Q: The target is a DUF4406 domain-containing protein from Treponema phagedenis.

Target sequence: MKLYISGGITNVPDYKTQFKAAERKLTESGYTVINPADFEFTEGATYDEKMRFDLMQLLGCDGVALLGGWEKSKGANIEASTALKVGIPVYDVDYWLVNGKKERDEVGA

Starting nanobody, numbered sequentially along the chain: QVQLQESGGGLVQAGGSLRLSCAASGSISGIEGMGWYRQAPGKQREFVAISFASGIVYAGSVKGRFTISRDNAKNTVYLQMNSLEPEDTAVYYCNVVIRGVQYWGQGTQVTVSA

Modelled complex:
């Protein structure tokens, strides 16, 4: 199951750390993760190019994992809205982590 | 109908270099981006690099080692791969985005041996 991490970057000084921490937790729970903070854009990339690229990656995923504070991010709101409208489930990171443990417990029983 | 012709794969020793090419032809009006993904055995396809009209995007794992470039007159994208490591071993797929739709090449094998 592949998850796209969505969250705020603007006015989040340690955003790469927040994204990476979520990636580690989700990966340890058995998810494959797309971490958009790991994409390296050249300075010539426009906002529209960045947003279109990120949405293209999201549309290849099975779900969206939202970081805390995402509500204040224009990009994260576009990502969440797009995912919901095309039937890709959207939940907070903690919800995905709880589901992963529940699924393992049920299979392991 | 879009045709993508990839070339330049092969076997190389660790630390070596390869240059991939992909030429697009057919119904290719409105190319928005040209780039590369790769798929190692037993893994999912992963992003490598893409060139848009204004900007370039690299996966963090290849930045500084790989360089993407385009020849727009020939509708051709190149990937210069330097400092290759065994973990770069994969089938590399050309990716072309036209009017929001992604098109894929057949893939070219890159094998990096110790």
């Amino acid at each position: 199951m592949k998850l796209y991490i969505s969250g705020g970057i603007t006015n989040v000084p340690d955003y790469k750390t927040q994204f990476k921490a979520a990636e580690r937790k989700l990966t340890e729970s058995g998810y494959t993760v797309i971490n958009p903070a790991d994409f390296e854009f050249t300075e010539g990339a426009t906002y529209d190019e960045k947003m279109r690229f990120d949405l293209m990656q999201l549309l290849g995923c099975d779900g969206v994992a939202l970081l805390g504070g995402w509500e204040k991010s224009k990009g994260a709101n576009i990502e969440a809205s797009t995912a919901l409208k095309v039937g890709i489930p959207v939940y907070d990171v903690d919800y995905w982590l709880v589901n992963g443990k529940k699924e393992r417990d049920e299979v392991g029983a | 109908q879009v045709q993508l012709q990839e070339s330049g794969g092969g076997l190389v020793q660790a630390g070596g270099s390869l240059r991939l090419s992909c030429a697009a032809s057919g119904s290719i009006s409105g190319i928005e981006g040209m780039g590369w993904y790769r798929q190692a055995p037993g893994k999912q396809r992963e992003f490598v690099a893409i060139s848009f009209a204004s900007g370039i995007v690299y996966a963090g794992s290849v930045k500084g080692r790989f360089t993407i470039s385009r020849d727009n007159a020939k509708n051709t994208v190149y990937l210069q791969m330097n400092s290759l490591e065994p973990e770069d071993t994969a089938v590399y797929y050309c990716n072309v985005v036209i009017r929001g739709v992604q098109y894929w090449g057949q893939g070219t094998q890159v094998t990096v041996s110790a």

A: All structures and binding outcomes here are computed predictions, not measurements.

Q: What happens to predicted binding if we go with phenylalanine in place of the binder's Tyr58?

A: It is roughly unchanged, and the starting design remains the template. This CDR2 residue makes a backbone-to-backbone hydrogen bond with the target's Glu40, and phenylalanine keeps it. The change removes only the hydroxyl on the ring, which appears to be dispensable.

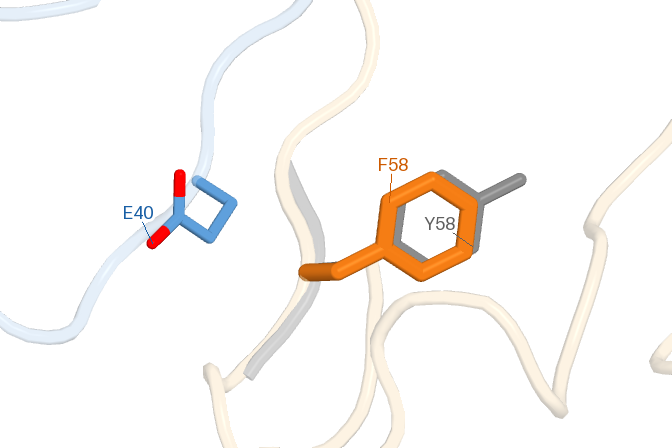
Phenylalanine in place of Tyr58 beside the target's Glu40, with the old side chain gray, the new one orange and target residues blue. Dashes in these pictures mark polar contacts in a single prediction; the text follows the consensus of the predictions, so the two can differ.

Q: Would swapping the template for the mutant with arginine in place of Gln102 improve predicted binding?

A: No, it is a large setback. Gln102, in CDR3, rests against the target's Met56, whereas the mutant has no reliable modelled position on the target. A longer, positively charged side chain may be a poor neighbour for that nonpolar methionine.

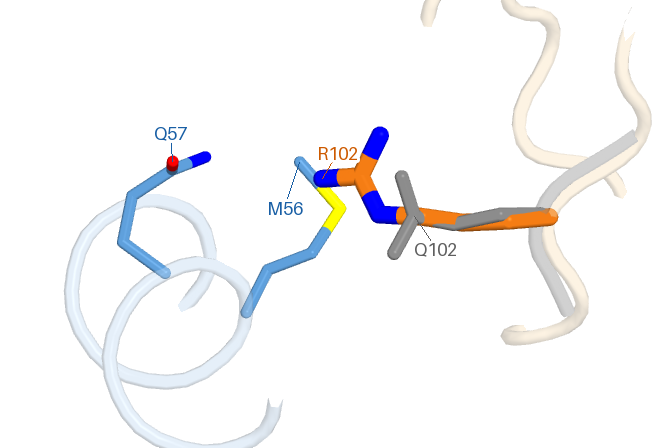
Arginine in place of Gln102, overlaid on the template's pose, near the target's Met56 and Gln57.

Q: Is modelled binding diminished with tyrosine in place of Val57?

A: Yes, greatly. Val57, in CDR2, nestles against three target phenylalanines, Phe39, Phe41 and Phe53. With tyrosine, no convincing complex emerges. The likely problem is that a large ring with a polar tip cannot fit where a compact hydrocarbon side chain sits.

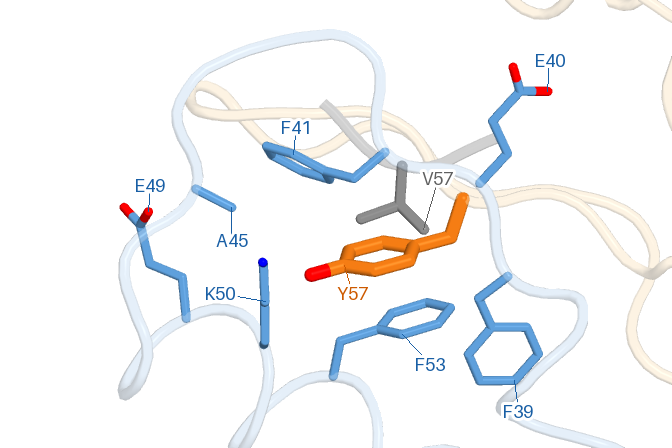
Tyrosine in place of Val57, with target residues including Phe39, Phe41 and Phe53.

Q: How would you characterise the predicted effect of glutamine in place of Val57?

A: Very unfavourable. Valine's packing against the three target rings gives way to an uncertain binding arrangement. Glutamine is slimmer than tyrosine, but its amide needs hydrogen-bond partners, which a cluster of phenylalanines would probably not supply.

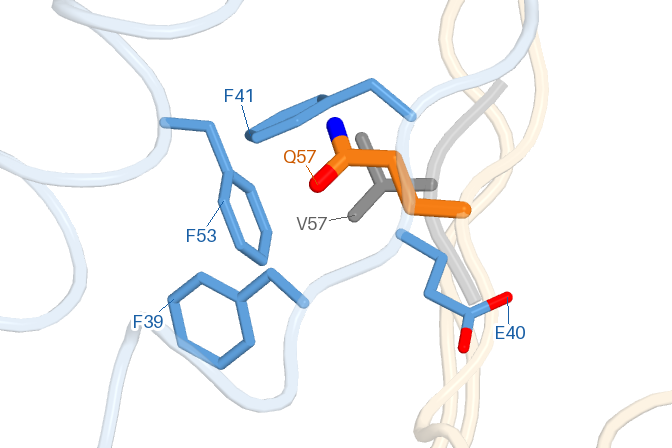
Glutamine in place of Val57, with the target's Phe39, Glu40, Phe41 and Phe53.

Q: With tyrosine in place of Ser54, is the binder expected to become less sticky toward the target?

A: Yes, much less sticky. Ser54 belongs to a CDR2 stretch, with Ala53 and Gly55, whose backbone hydrogen-bonds to the target's Glu49. The mutant cannot be placed with confidence. A bulky ring may crowd this turn or alter its shape, pulling the backbone away from the glutamate.

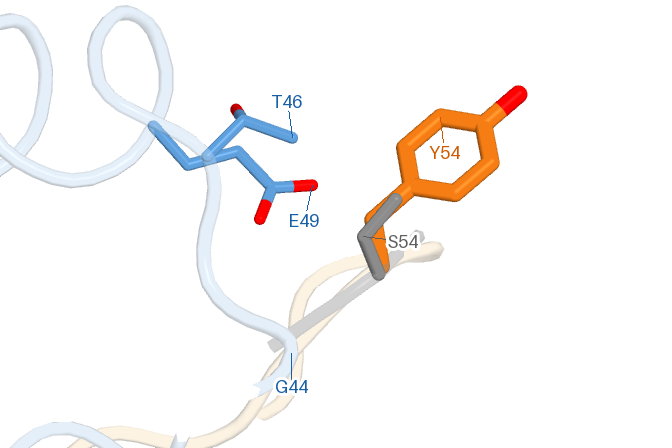
Tyrosine in place of Ser54, overlaid on the template's pose, near the target's Gly44, Thr46 and Glu49.

Q: Should I prioritize lysine in place of Tyr58 when choosing which binders to make?

A: No, predicted binding falls sharply. Tyr58 bonds to the target's Glu40 through its backbone, and although lysine might seem a natural partner for a glutamate, the mutant yields no trustworthy complex. Since phenylalanine is tolerated, the ring itself may matter, perhaps by supporting the binder's local fold.

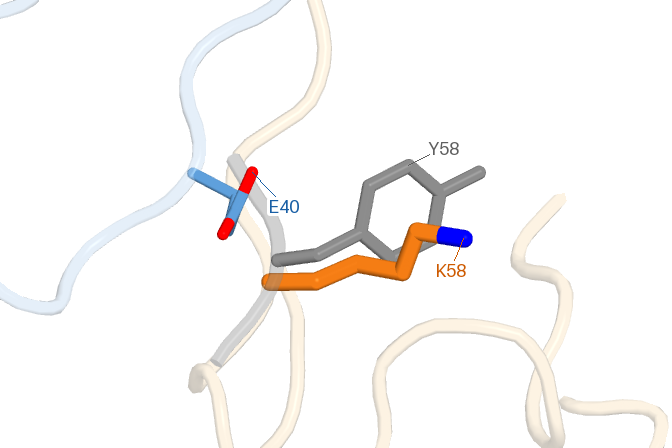
Lysine in place of Tyr58, beside the target's Glu40.

Q: What does valine in place of Gln102 do to predicted binding?

A: It gets much weaker. Glutamine lies against the target's Met56, and with valine the docking becomes uncertain. A nonpolar side chain is therefore not enough, even next to methionine. As arginine also fares badly, glutamine's particular reach and neutral amide may both count.

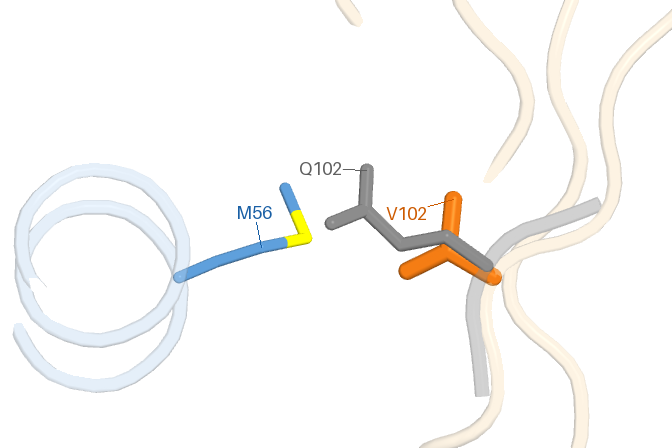
Valine in place of Gln102, overlaid on the template's pose, near the target's Met56.

Q: Would trading the template for the mutant with valine in place of Ile50 improve modelled binding?

A: Yes, it is an improvement, and this mutant becomes the template. Ile50, in CDR2, packs against the target's Phe53, while valine, one carbon smaller, only grazes it. Less contact does not itself explain a gain, but the trimmed side chain may let its neighbours settle better around the target's rings.

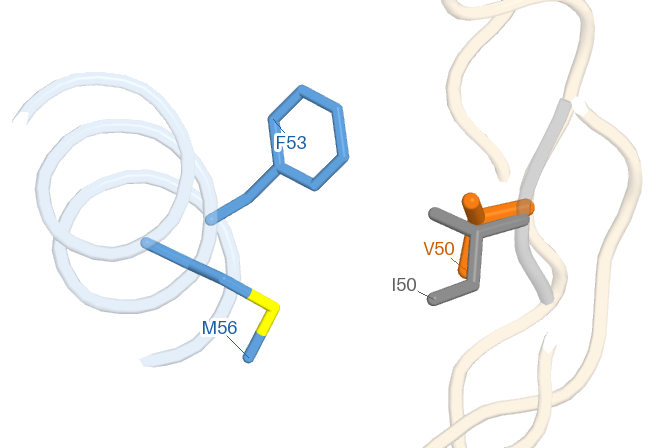
Valine in place of Ile50, with the target's Phe53 and Met56.

Q: Is predicted binding diminished with tryptophan in place of Phe52?

A: Yes, severely. In the new template, this CDR2 phenylalanine lies against the target's Phe41, Glu49 and Phe53. Tryptophan leaves the binder without a dependable placement. It is still aromatic, so its larger double ring is the probable obstacle in a closely fitted space.

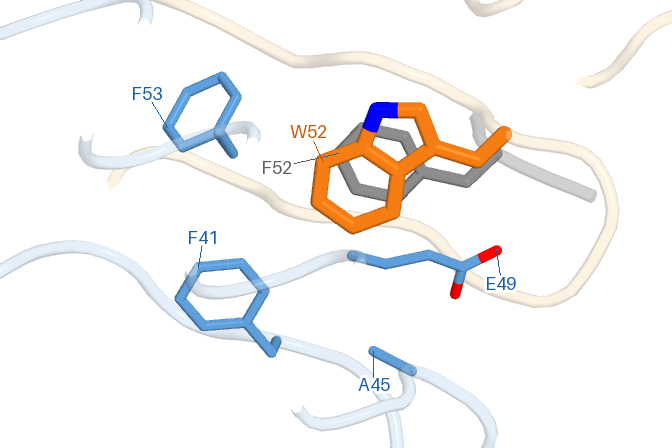
Tryptophan in place of Phe52, with the target's Phe41, Ala45, Glu49 and Phe53.

Q: Characterise the computed effect of alanine in place of Ile56.

A: Favourable: predicted binding improves, and the template now carries both Val50 and Ala56. Ile56, in CDR2, makes two hydrogen bonds involving its backbone with the target's Thr42 and also leans on that residue. Alanine keeps both bonds but gives up the packing, and the binder's Gly55 loses its bond to Glu49. Those losses do not account for the gain, though they suggest that the backbone does the useful work at position 56.

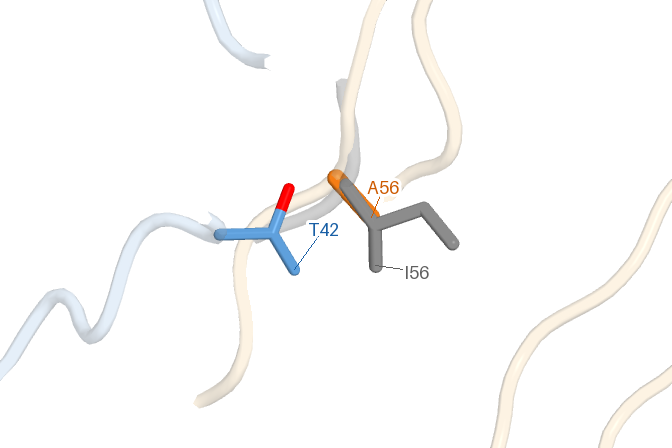
Alanine in place of Ile56, beside the target's Thr42.

Q: Does asparagine in place of Val57 make the binder less sticky in the predictions?

A: Yes, far less. Valine sits among the target's Phe39, Phe41 and Phe53, but the asparagine mutant finds no well-defined position. The two side chains are close in size, which points to polarity as a problem here, quite apart from bulk.

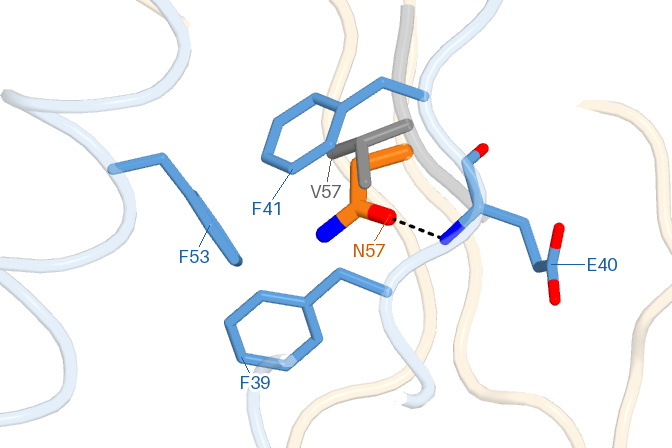
Asparagine in place of Val57, with the target's Phe39, Glu40, Phe41 and Phe53.

Q: Should phenylalanine in place of Ala56 be a priority for making?

A: No, predicted binding falls, so alanine stays. Phenylalanine retains both hydrogen bonds with the target's Thr42 and adds packing against it. As with isoleucine, that extra touch brings no benefit, so a bulky hydrophobic group seems ill-suited to this spot on the target's loop.

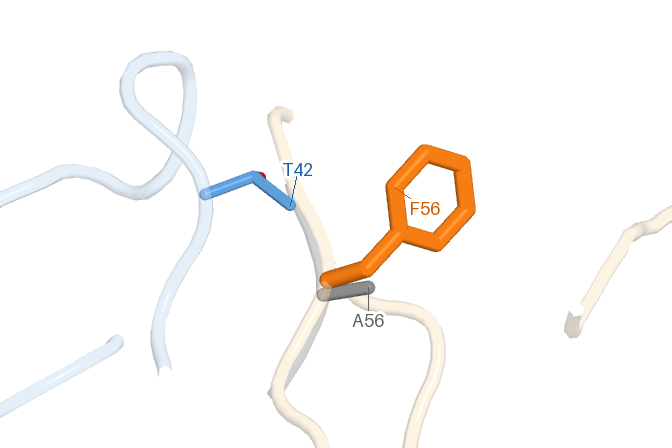
Phenylalanine in place of Ala56, beside the target's Thr42.

Q: What happens to modelled binding with phenylalanine in place of Val57?

A: It gets much weaker. The ring still meets the target's Phe41 and Phe53, but leaves Phe39 and reaches Ala45, Glu49 and Lys50. Elsewhere, the binder's Gly55 regains its bond to Glu49, but Phe52 loses contact with Phe41, Gln102 comes away from Met56, and Gly60 loses its backbone bond with the target's Asp38. The larger side chain seems to gain neighbours by shifting the wider interface out of place.

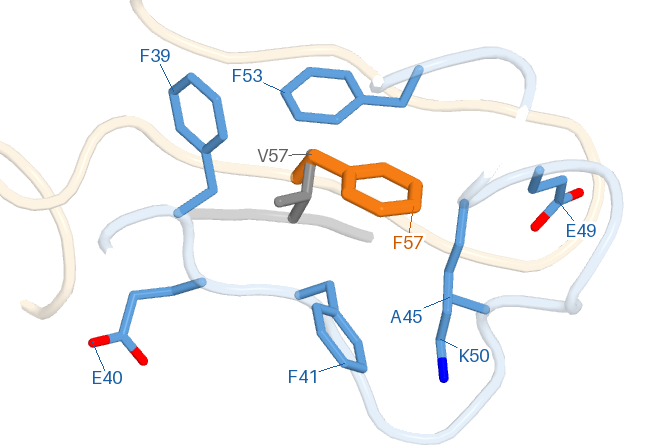
Phenylalanine in place of Val57, with target residues including Phe39, Phe41, Ala45, Glu49, Lys50 and Phe53.

Q: Would moving from the template to the mutant with lysine in place of Ala56 improve predicted binding?

A: No, it is a lateral move, and the template keeps alanine. Lysine preserves both hydrogen bonds with the target's Thr42 and adds packing there, while the bond from the binder's Gly55 to Glu49 returns. Size alone evidently does not govern this position. A flexible chain with a water-loving tip may be easier to accommodate than isoleucine or phenylalanine.

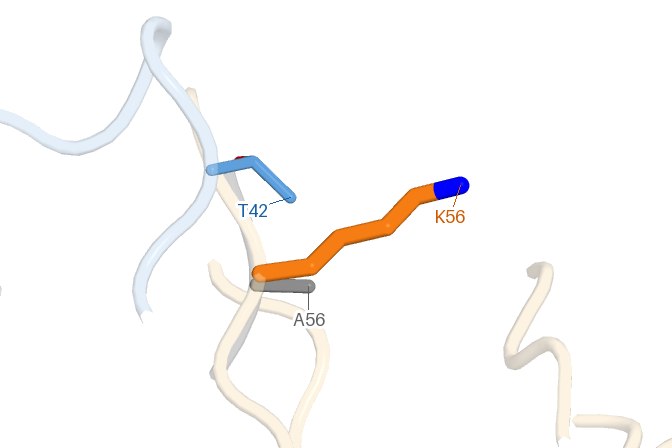
Lysine in place of Ala56, beside the target's Thr42.

Q: Is expected binding diminished with aspartate in place of Phe52?

A: Yes, drastically. Phenylalanine touches the target's Phe41, Glu49 and Phe53, whereas aspartate gives no credible bound structure. It removes the ring and would put a negative charge near Glu49, and either could be costly.

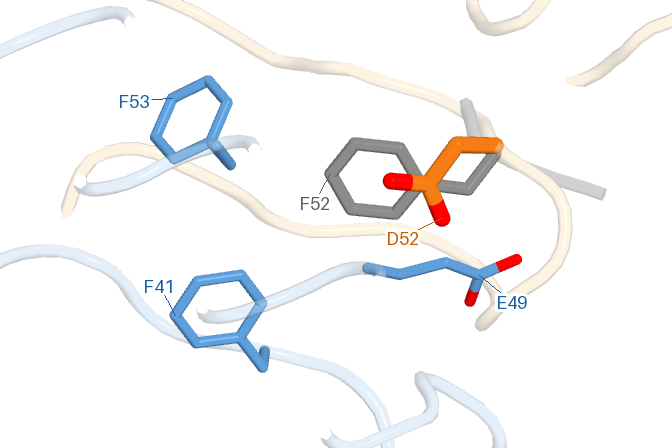
Aspartate in place of Phe52, overlaid on the template's pose, with the target's Phe41, Glu49 and Phe53.

Q: How would you describe the predicted effect of isoleucine in place of Val57?

A: Strongly unfavourable. Isoleucine touches the same three target phenylalanines as valine, yet the binder's Phe52 loses contact with Phe41, and Ala53 loses its backbone bond to Glu49. One added carbon appears sufficient to nudge the neighbouring CDR2 residues away, suggesting that this pocket has almost no spare room.

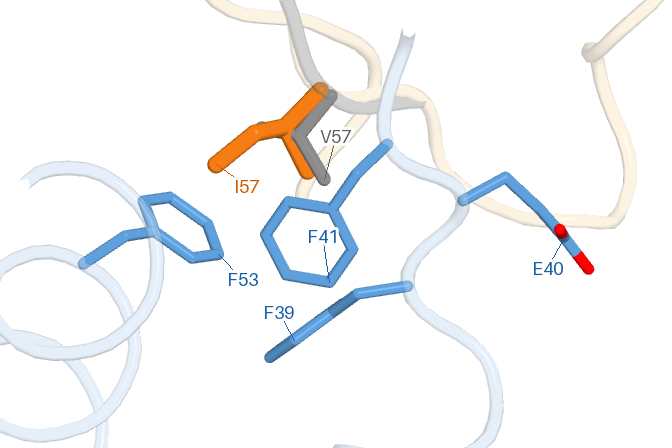
Isoleucine in place of Val57, with the target's Phe39, Glu40, Phe41 and Phe53.

Q: With alanine in place of Gly55, is the binder predicted to be less sticky?

A: Yes, less sticky. Glycine only brushes the target's Thr42, Gly44, Ala45 and Glu49. Alanine presses against Ala45, but the binder's Ala53 and Ser54 both lose their backbone bonds to Glu49. The added methyl probably pushes the turn away or disfavours a backbone shape that glycine adopts easily.

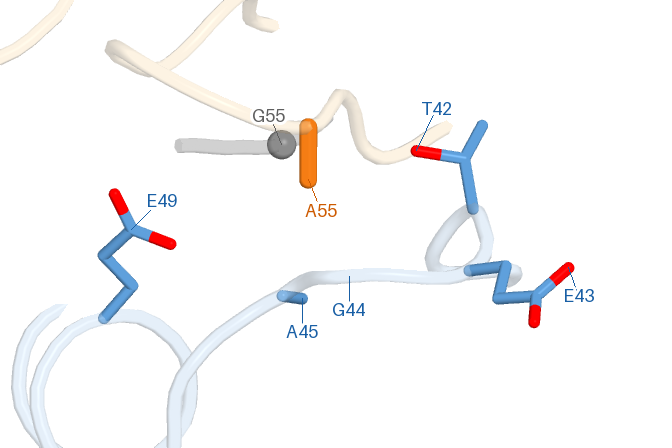
Alanine in place of Gly55, with the target's Thr42, Glu43, Gly44, Ala45 and Glu49.

Q: Should I prioritize asparagine in place of Phe52?

A: No, predicted binding drops steeply. The ring's contacts with the target's Phe41, Glu49 and Phe53 give way to a complex too uncertain to interpret. Asparagine is uncharged, so repulsion is unlikely to be the whole story for aspartate. Together with tryptophan, these mutants suggest a need for a nonpolar ring of phenylalanine's size.

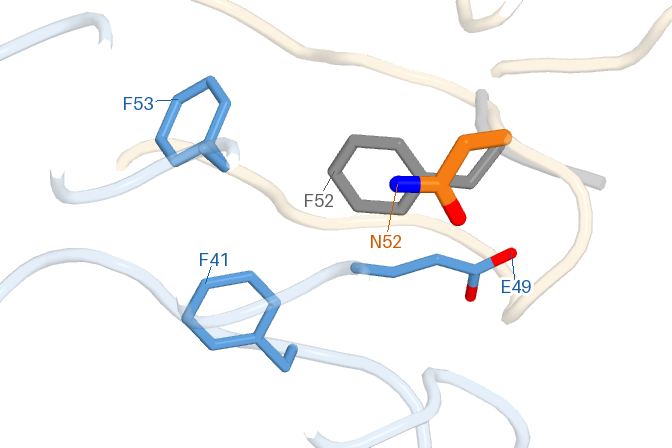
Asparagine in place of Phe52, overlaid on the template's pose, with the target's Phe41, Glu49 and Phe53.

Q: What happens to predicted binding if we go with aspartate in place of Tyr58?

A: It gets much weaker. The backbone bond with the target's Glu40 survives, so the contacts do not explain the drop. Repulsion from Glu40 is possible, but lysine fares badly too, making loss of the ring the simpler inference.

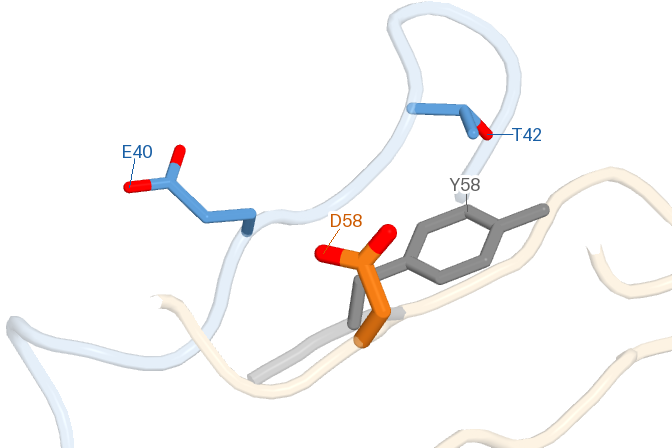
Aspartate in place of Tyr58, with the target's Glu40 and Thr42.

Q: Which design is best overall?

A: It is the template with valine in place of Ile50 and alanine in place of Ile56. Its predicted binding is far better than the starting nanobody's, and its interface is modelled with confidence.

Final sequence: QVQLQESGGGLVQAGGSLRLSCAASGSISGIEGMGWYRQAPGKQREFVAVSFASGAVYAGSVKGRFTISRDNAKNTVYLQMNSLEPEDTAVYYCNVVIRGVQYWGQGTQVTVSA

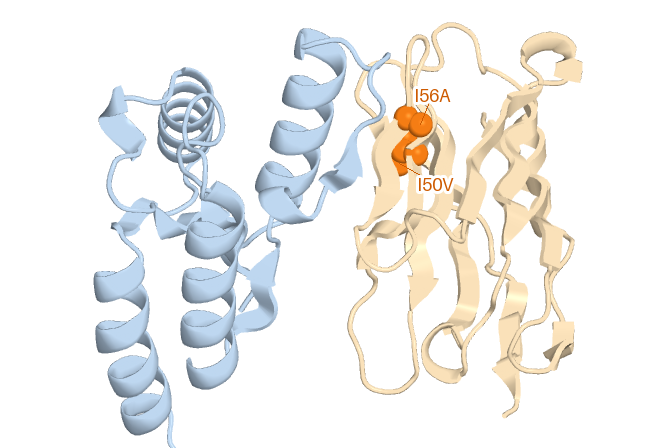
The whole final complex, with the target pale blue, the binder pale orange and the changed side chains, Val50 and Ala56, as orange spheres.

Q: What does this target want from a binder?

A: The predictions favour a close, uncrowded fit against the target's Phe39, Phe41 and Phe53, supplied by the binder's Phe47, Val50, Phe52 and Val57. Position 57 prefers valine to every larger or more polar alternative tried, position 52 prefers phenylalanine, and position 50 does better with valine than isoleucine.

Around that core, the modelled interface relies on backbone hydrogen bonds: the binder's Ala53 and Ser54 to the target's Glu49, Ala56 to Thr42, Tyr58 to Glu40, and Gly60 to Asp38. The favoured side chains are serine rather than tyrosine at 54, glycine at 55, alanine or lysine at 56, and tyrosine or phenylalanine at 58. Glutamine is preferred at 102, where it joins Val97 against the target's Met56. The binder's Tyr37 also hydrogen-bonds to the target's Gln57, and Lys63 forms a salt bridge with Glu40, though neither is varied here.

The predictions argue against polar groups in the aromatic core, charged replacements for the ring at 58, and bulk that adds a contact while displacing the CDR2 backbone.